# Tuning an antibody Fv against an acyl carrier protein

A phenylalanine sits among the acidic side chains of one helix on this target, an acyl carrier protein from a candidate division NC10 bacterium. The starting antibody Fv covers that ring and reaches across the neighboring loop. Nobody has measured binding here: every structure and outcome comes from a computational prediction.

Target: MQAMKEQYSPMADGGTSYETILKDIFARLEPHAKSGRELSESTDLNRDLNLDSLAVMELMFELEDRFNISVPMNLLPEVSTIGDLAKLVQRIEARRR

Starting Fv: VH: EVQLVESGGGLVQPGGSLRLSCAASGFTFRLYRMHWVRQAPGKGLEWVGLIRTYSGKTIYDPKFQDRATISADNSKNTAYLQMNSLRAEDTAVYYCARESETGLDYWGQGTLVTVSS VL: DIQMTQSPSSLSASVGDRVTITCRASRDIDGLLNWYQQKPGKAPKVLIYYASNLEEGVPSRFSGSGSGTDYTLTISSLQPEDFATYYCLQDDNGLFTFGQGTKVEIK

The predicted pose of the binder on its target:
């Protein structure tokens, strides 16, 4: 069972691992990390990285393109940390099929 | 103040084309998804499609995918709907709407398209 | 595509009545459903988002509930200004589908 189809097609079994998604997000956010600080899944997007809501939306749209997903905007309020974002991306990609 | 203003409606003959505009103001346009929704007289709401203004990528209801094109010009804060091969059943008020975490939170007033045979 | 079945298609009720409107999806939509109110000649406005959250400025007599495939909009005490048509809208991986609408008439 599997197909990469346009838009709302099912995805292949297995999807993208949480760790792979997390690593992609770390790479994107590295320029926002304060000098000498290591990013982690508990890093807060606003408090620790000073990303305002517009910057978080930009990040979300970049991830939509990267993982070929459409993130329901209703779910954005659930995202505070890098880990929250990675879980959301994984959840949506798994539903896409 | 968020505002959306549709334009480009009017009378069109069957088989013709229509180009609608949605001029947006009061928000950072490239950071919101823009939707087109239509409503035939006396009927329910019908979703046409959306554009992710950040990337330019679109999603359409399959019913329209072969004859509708949604685009955006981020320098003008404007989304567009092009529809070809119009038929009488395409007569409707066409709305644009902005999508946020609370759904389609701002709508334009709509623009009427009449396809007369 | 997800099929959305909204019921009833219309109803009449008295001021003060409890009104219940239902949307059923053809498969699990994980609560990704919003409710809209449309008055004649006007654009729709959002009432409830993500199944159960009340939009800012919407009276507390409106509430949403449900999970999986079955979702409900409730007006606990119908008011004259609630005469309108109500729609659900769901998001399935970026493909959006409206319910057919429910016209609410006040007796």
């Amino acid at each position: 069972m599997q197909a990469m189809k346009e838009q709302y097609s099912p995805m292949a079994d297995g999807g993208t691992s949480y760790e792979t998604i997390l690593k992609d997000i770390f790479a994107r956010l590295e320029p926002h990390a304060k000098s000498g600080r290591e990013l982690s899944e508990s890093t807060d997007l606003n408090r620790d990285l000073n990303l305002d809501s517009l910057a978080v939306m930009e990040l979300m749209f970049e991830l939509e393109d990267r993982f070929n997903i459409s993130v329901p905007m209703n779910l954005l309020p659930e995202v505070s940390t890098i880990g929250d974002l990675a879980k959301l991306v994984q959840r949506i990609e798994a539903r896409r099929r | 103040e968020v505002q959306l203003v549709e334009s480009g409606g009017g009378l069109v003959q069957p088989g013709g084309s229509l180009r609608l505009s949605c001029a947006a103001s009061g928000f950072t346009f490239r950071l919101y998804r823009m939707h087109w929704v239509r409503q035939a007289p006396g009927k329910g709401l019908e979703w046409v499609g959306l554009i992710r203004t950040y990337s330019g990528k679109t999603i359409y209801d399959p019913k329209f995918q072969d004859r509708a094109t949604i685009s955006a010009d981020n320098s003008k804060n404007t989304a567009y709907l092009q529809m070809n091969s119009l038929r009488a059943e395409d007569t409707a008020v066409y709305y644009c709407a902005r999508e946020s975490e609370t759904g389609l939170d701002y709508w334009g007033q709509g623009t009427l398209v009449t396809v007369s045979s | 595509d997800i099929q959305m079945t909204q019921s009833p298609s219309s109803l009449s009720a008295s001021v003060g009545d409890r009104v219940t409107i239902t949307c059923r999806a053809s498969r699990d939509i994980d609560g990704l459903l919003n409710w809209y109110q449309q008055k004649p000649g006007k654009a729709p406005k959002v009432l409830i988002y993500y199944a159960s959250n009340l939009e800012e400025g919407v009276p507390s007599r409106f509430s949403g509930s449900g999970s999986g495939t079955d979702y409900t909009l409730t007006i606990s005490s119908l008011q004259p200004e609630d005469f309108a048509t109500y729609y659900c809208l769901q998001d399935d991986n970026g493909l959006f589908t409206f319910g057919q609408g429910t016209k609410v008439e006040i007796k």

Binder residues are labeled HC (heavy chain) or LC (light chain), and unlabeled residues belong to the target. Numbering runs sequentially along each chain. Each trial modifies the working design, meaning the best one so far.

## 1. HC E99W + LC D30E

With HC E99W + LC D30E, predicted association is strongly disfavored relative to the starting design. Originally, HC E99 in CDR-H3 lies against M73, and LC D30 in CDR-L1 forms a salt bridge with R91. The variant has no reliable pose, so its contacts are unknown. A bulky indole may not fit beside M73, but the two mutations cannot be judged separately.

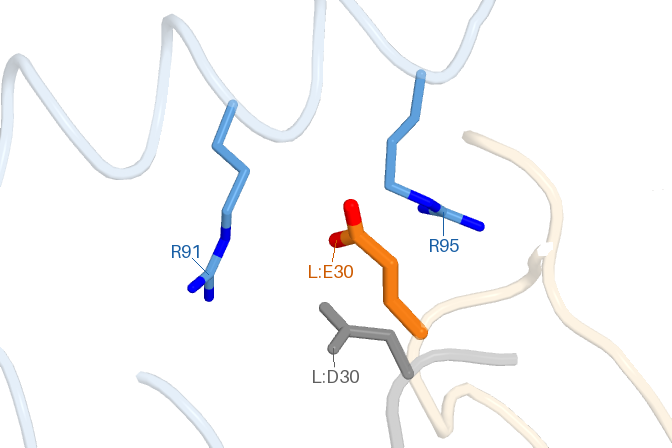
LC D30E near R91 and R95, with the old side chain in gray, the new one in orange and target residues in blue. These views use one predicted model apiece and draw its polar contacts as dashes; the text counts only contacts that most of the models share.

## 2. LC N93W

For LC N93W, predicted affinity rises. The CDR-L3 asparagine hydrogen bonds to the S70 backbone and touches R96, whereas tryptophan rests against P72, I92 and R95. Proline, isoleucine and the aliphatic stem of arginine offer a largely nonpolar surface, which plausibly suits a ring better than a small amide.

Elsewhere, LC Y50 gains a backbone hydrogen bond with N74, LC D91 meets P72, and HC R33 loses its hydrogen bond to S70. This becomes the working design.

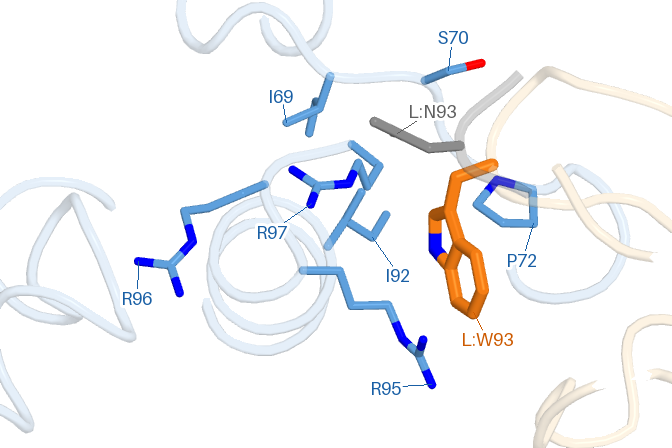
LC N93W with S70, P72, I92, R95 and R96.

## 3. HC G103I + LC Y49H

The prediction for HC G103I + LC Y49H is a steep decline from the working design. HC G103 in CDR-H3 and the framework residue LC Y49 both only graze N74, and the variant cannot be placed with confidence. Those faint contacts don't explain the loss. Isoleucine might crowd the loop, or histidine might support it less well than tyrosine.

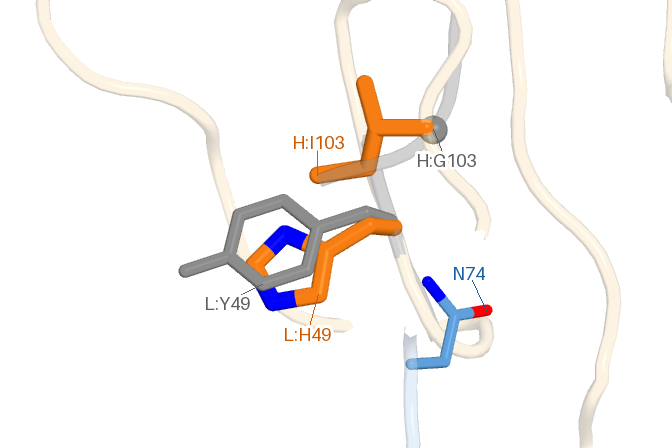
HC G103I + LC Y49H near N74, with the variant laid onto the earlier design's pose.

## 4. HC K57R

In predicted binding, HC K57R is neither a gain nor a loss. This CDR-H2 position trades a salt bridge with D65 for a hydrogen bond to N68, while HC R33 picks up contacts with F61 and S70. The polar exchange appears roughly even, and lysine stays.

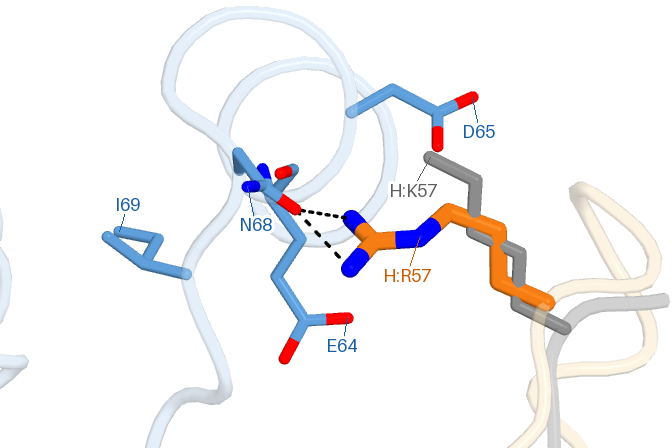
HC K57R beside D65 and N68.

## 5. HC E101L + HC T102Y

The binder carrying HC E101L + HC T102Y is predicted to associate on par with the working design. In CDR-H3, leucine keeps the glutamate's backbone hydrogen bond to N74 and its contact with P77, and also reaches L76. HC T102 only brushes N74, and its replacement finds no lasting partner. The extra nonpolar contact brings no net benefit in this pair, which is set aside.

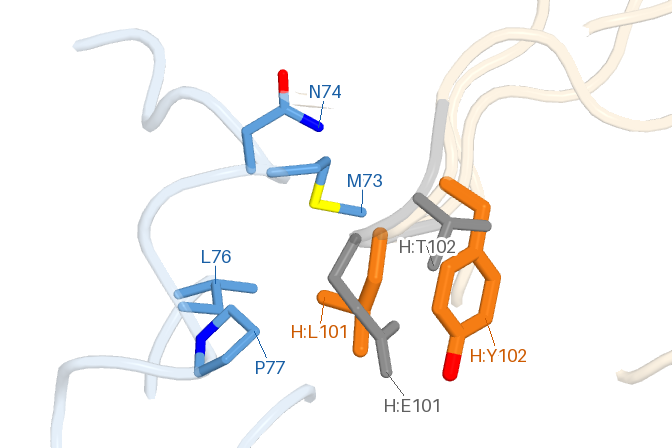
HC E101L + HC T102Y with M73, N74, L76 and P77.

## 6. HC S55T + LC W93Y

With HC S55T + LC W93Y, computed affinity goes up. In CDR-H2, threonine's extra methyl turns a glancing contact with D65 into real packing. Tyrosine covers the same P72, I92 and R95 as tryptophan, so the smaller ring seems sufficient.

HC R33 and HC R52 also settle against F61, and HC R33 recovers its hydrogen bond to S70. Either mutation could be responsible, and both enter the working design.

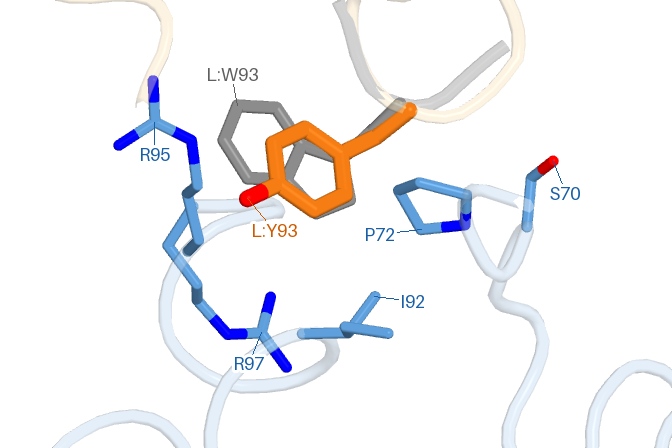
LC W93Y against P72, I92 and R95.

## 7. HC E99A + LC L32V

HC E99A + LC L32V brings a large predicted drop. Alanine at HC 99 hardly reaches M73, which glutamate packs against. In CDR-L1, LC L32 spans P72 and L75, while the shorter valine keeps P72 but meets N74 in place of L75.

The HC R33 hydrogen bond to S70 and the LC Y50 backbone bond with N74 also disappear. Shortening both side chains probably loosens the fit around this stretch, though their shares are unknown.

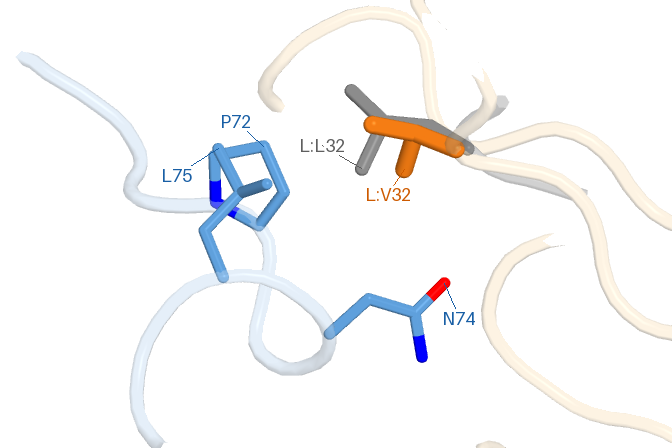
LC L32V with P72, N74 and L75.

## 8. LC Y93G

For modelled binding, LC Y93G is a big step backward. Glycine gives up the ring's contacts with P72, I92 and R95 and merely skims S70. HC R33 and HC R52 come off F61, and HC Y54 loses a hydrogen bond to E58. A regained salt bridge from LC D30 to R91 does not compensate.

As a lone mutation, this is good evidence that the ring matters, perhaps by steadying the whole Fv on the target.

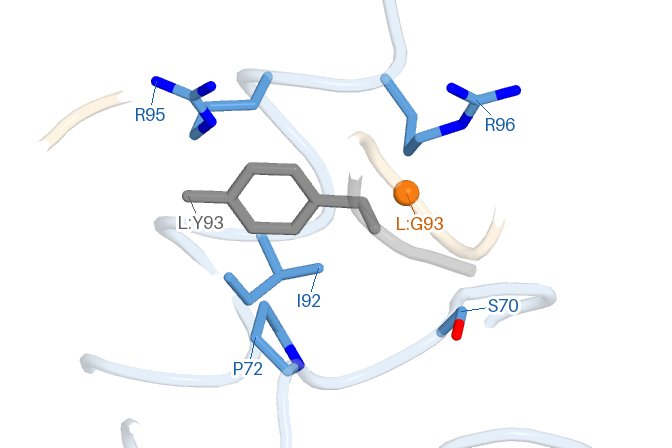
LC Y93G with S70, P72, I92 and R95.

## 9. HC R52V + HC E101V

With HC R52V + HC E101V, predicted association is favored over the working design. Valine at HC 52 in CDR-H2 keeps the F61 contact but gives up arginine's hydrogen bond to the I69 backbone. HC K57 takes over that bond and leaves D65, HC T55 now reaches F61, and HC Y54 loses its hydrogen bond to E58.

Valine at HC 101 retains the P77 contact and the backbone bond to N74, and adds M73. Compact nonpolar groups may suit these hydrophobic surfaces better than charges, but neither mutation is tested alone. Both are carried forward.

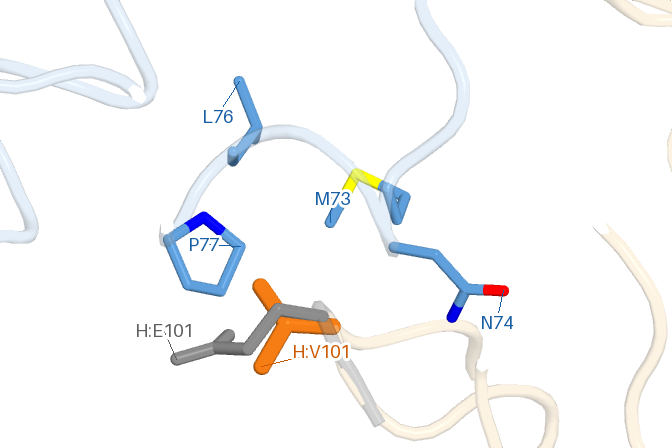
HC E101V with M73, N74, L76 and P77.

## 10. HC T55S

For HC T55S, expected affinity stays level. Threonine lies against F61 and D65, while serine makes only slight contact with D65. The methyl therefore looks dispensable, hinting that LC W93Y drove the gain in trial 6, although the surroundings have since changed. Threonine remains.

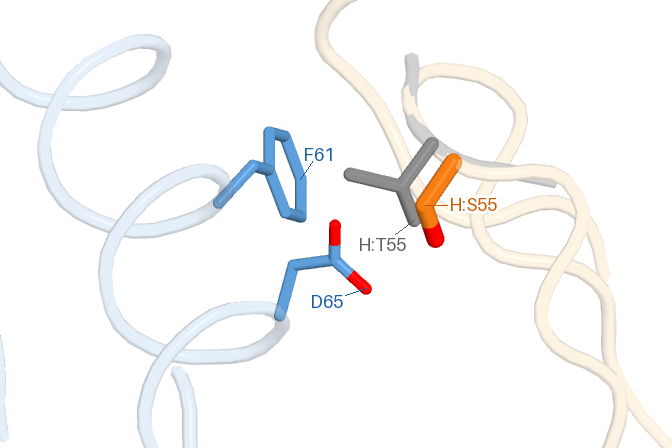
HC T55S beside F61 and D65.

## 11. HC K57R + LC S52D

The prediction for HC K57R + LC S52D shows no real departure from the working design. Arginine preserves lysine's hydrogen bond to the I69 backbone and adds packing and a hydrogen bond with N68. LC 52, in CDR-L2, has no persistent target contact as either serine or aspartate. Neither mutation is kept.

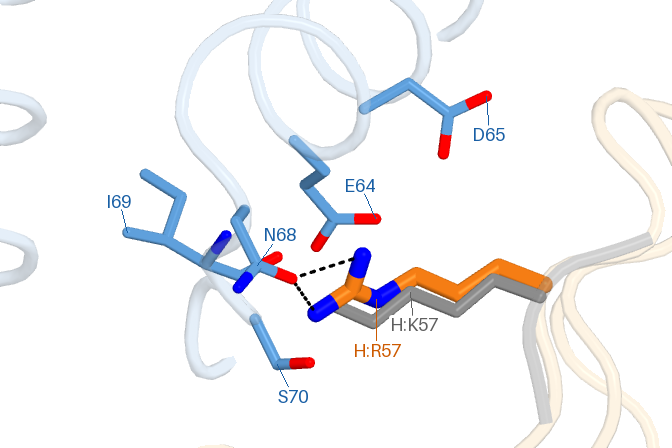
HC K57R with N68 and I69.

## 12. HC V101P

HC V101P neither helps nor hurts predicted binding. Like valine, proline touches M73 and P77 and keeps the backbone hydrogen bond to N74. Proline has no amide hydrogen to donate, so that bond presumably uses its carbonyl. The working design keeps valine.

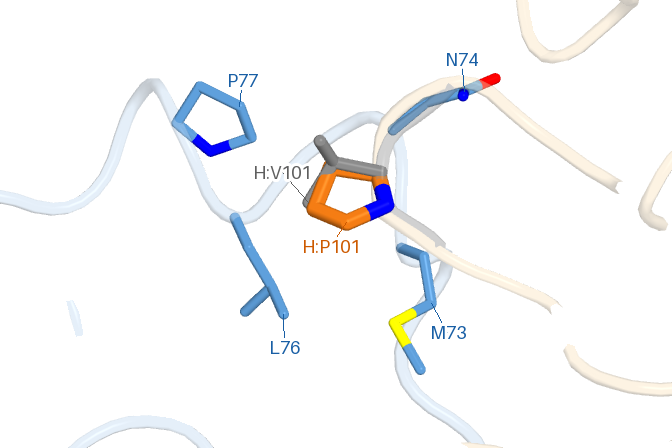
HC V101P with M73, N74 and P77.

## 13. LC D91E + LC Y93P

For the binder carrying LC D91E + LC Y93P, predicted association is disfavored. In CDR-L3, LC D91 sits against P72, but the longer glutamate only brushes P72 and N74. Proline replaces the tyrosine's broad packing with a faint touch on R95.

LC Y50 loses its backbone bond with N74, while LC D28 gains one with R95 and LC D30 pairs with R91. Losing the ring is a likely cause given trial 8, though the glutamate may contribute.

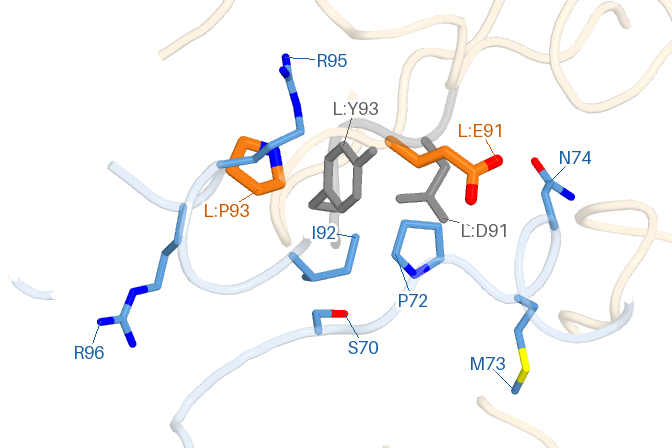
LC Y93P + LC D91E with P72, N74, I92 and R95.

## 14. HC T28V + LC L32G

With HC T28V + LC L32G, computed affinity falls sharply. HC 28, in CDR-H1, goes from grazing L54 to no stable contact, and glycine at LC 32 abandons both P72 and L75. HC Y54 stops packing against E62 and LC Y50 loses its backbone bond with N74, while LC D28 gains one with R95.

The missing leucine is the likelier culprit and echoes trial 7, but both trials include a second mutation.

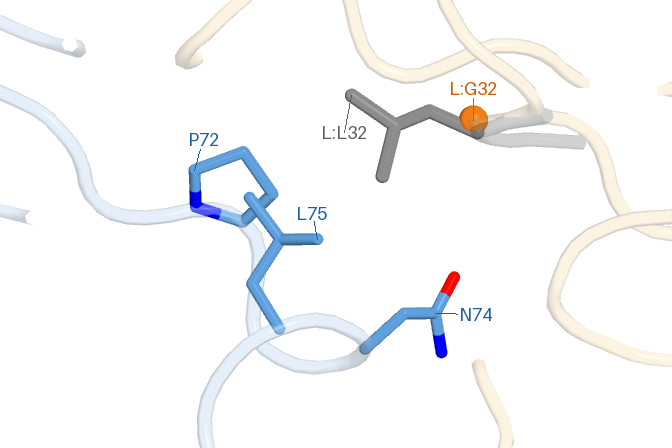
LC L32G with P72, N74 and L75.

## 15. HC K57R

HC K57R alone leaves predicted affinity about where it is. Arginine keeps the bond to the I69 backbone and adds one to N68, while HC R33 loses its bond to S70. Again the two basic residues look interchangeable, and lysine stays.

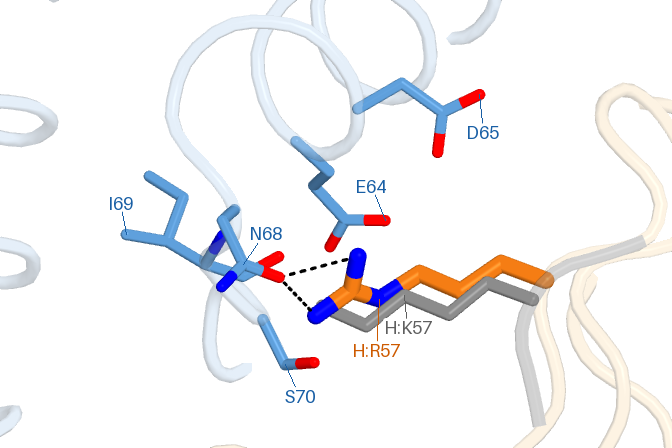
HC K57R near N68, I69 and S70.

## What this target wants

The best design is the one from trial 9, carrying HC R52V + HC S55T + HC E101V + LC N93Y. It has a confidently modelled interface and is predicted to bind far better than the start.

Final Fv: VH: EVQLVESGGGLVQPGGSLRLSCAASGFTFRLYRMHWVRQAPGKGLEWVGLIVTYTGKTIYDPKFQDRATISADNSKNTAYLQMNSLRAEDTAVYYCARESVTGLDYWGQGTLVTVSS VL: DIQMTQSPSSLSASVGDRVTITCRASRDIDGLLNWYQQKPGKAPKVLIYYASNLEEGVPSRFSGSGSGTDYTLTISSLQPEDFATYYCLQDDYGLFTFGQGTKVEIK

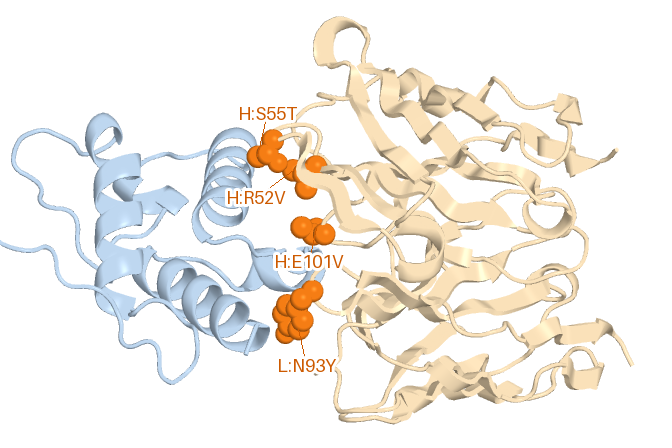
The final complex, with the target in pale blue, the binder in pale orange and side chains that differ from the start as orange spheres.

The predictions most clearly favor an aromatic ring at LC 93, lying across P72, I92 and R95. They also favor keeping leucine at LC 32 against P72 and L75, and glutamate at HC 99 against M73, though that evidence comes from paired mutations. Valines at HC 52, on F61, and HC 101, on M73 and P77, are favored as a pair. Proline serves equally at HC 101, as does serine at HC 55 or arginine at HC 57.

Around these positions, the model places salt bridges from HC R30 to E58, HC R33 to E64 and LC D92 to R95. HC Y54 packs along E58, F61 and E62, and LC Y50 covers N74 and L75. None of these binder residues is mutated, so their individual value is untested.

The predictions argue against removing the LC 93 ring or shortening LC 32, and suggest caution with large size changes at HC 99 or with HC G103I + LC Y49H. They favor covering the nonpolar surface around P72, since added polar contacts at the rim bring no net gain in these trials.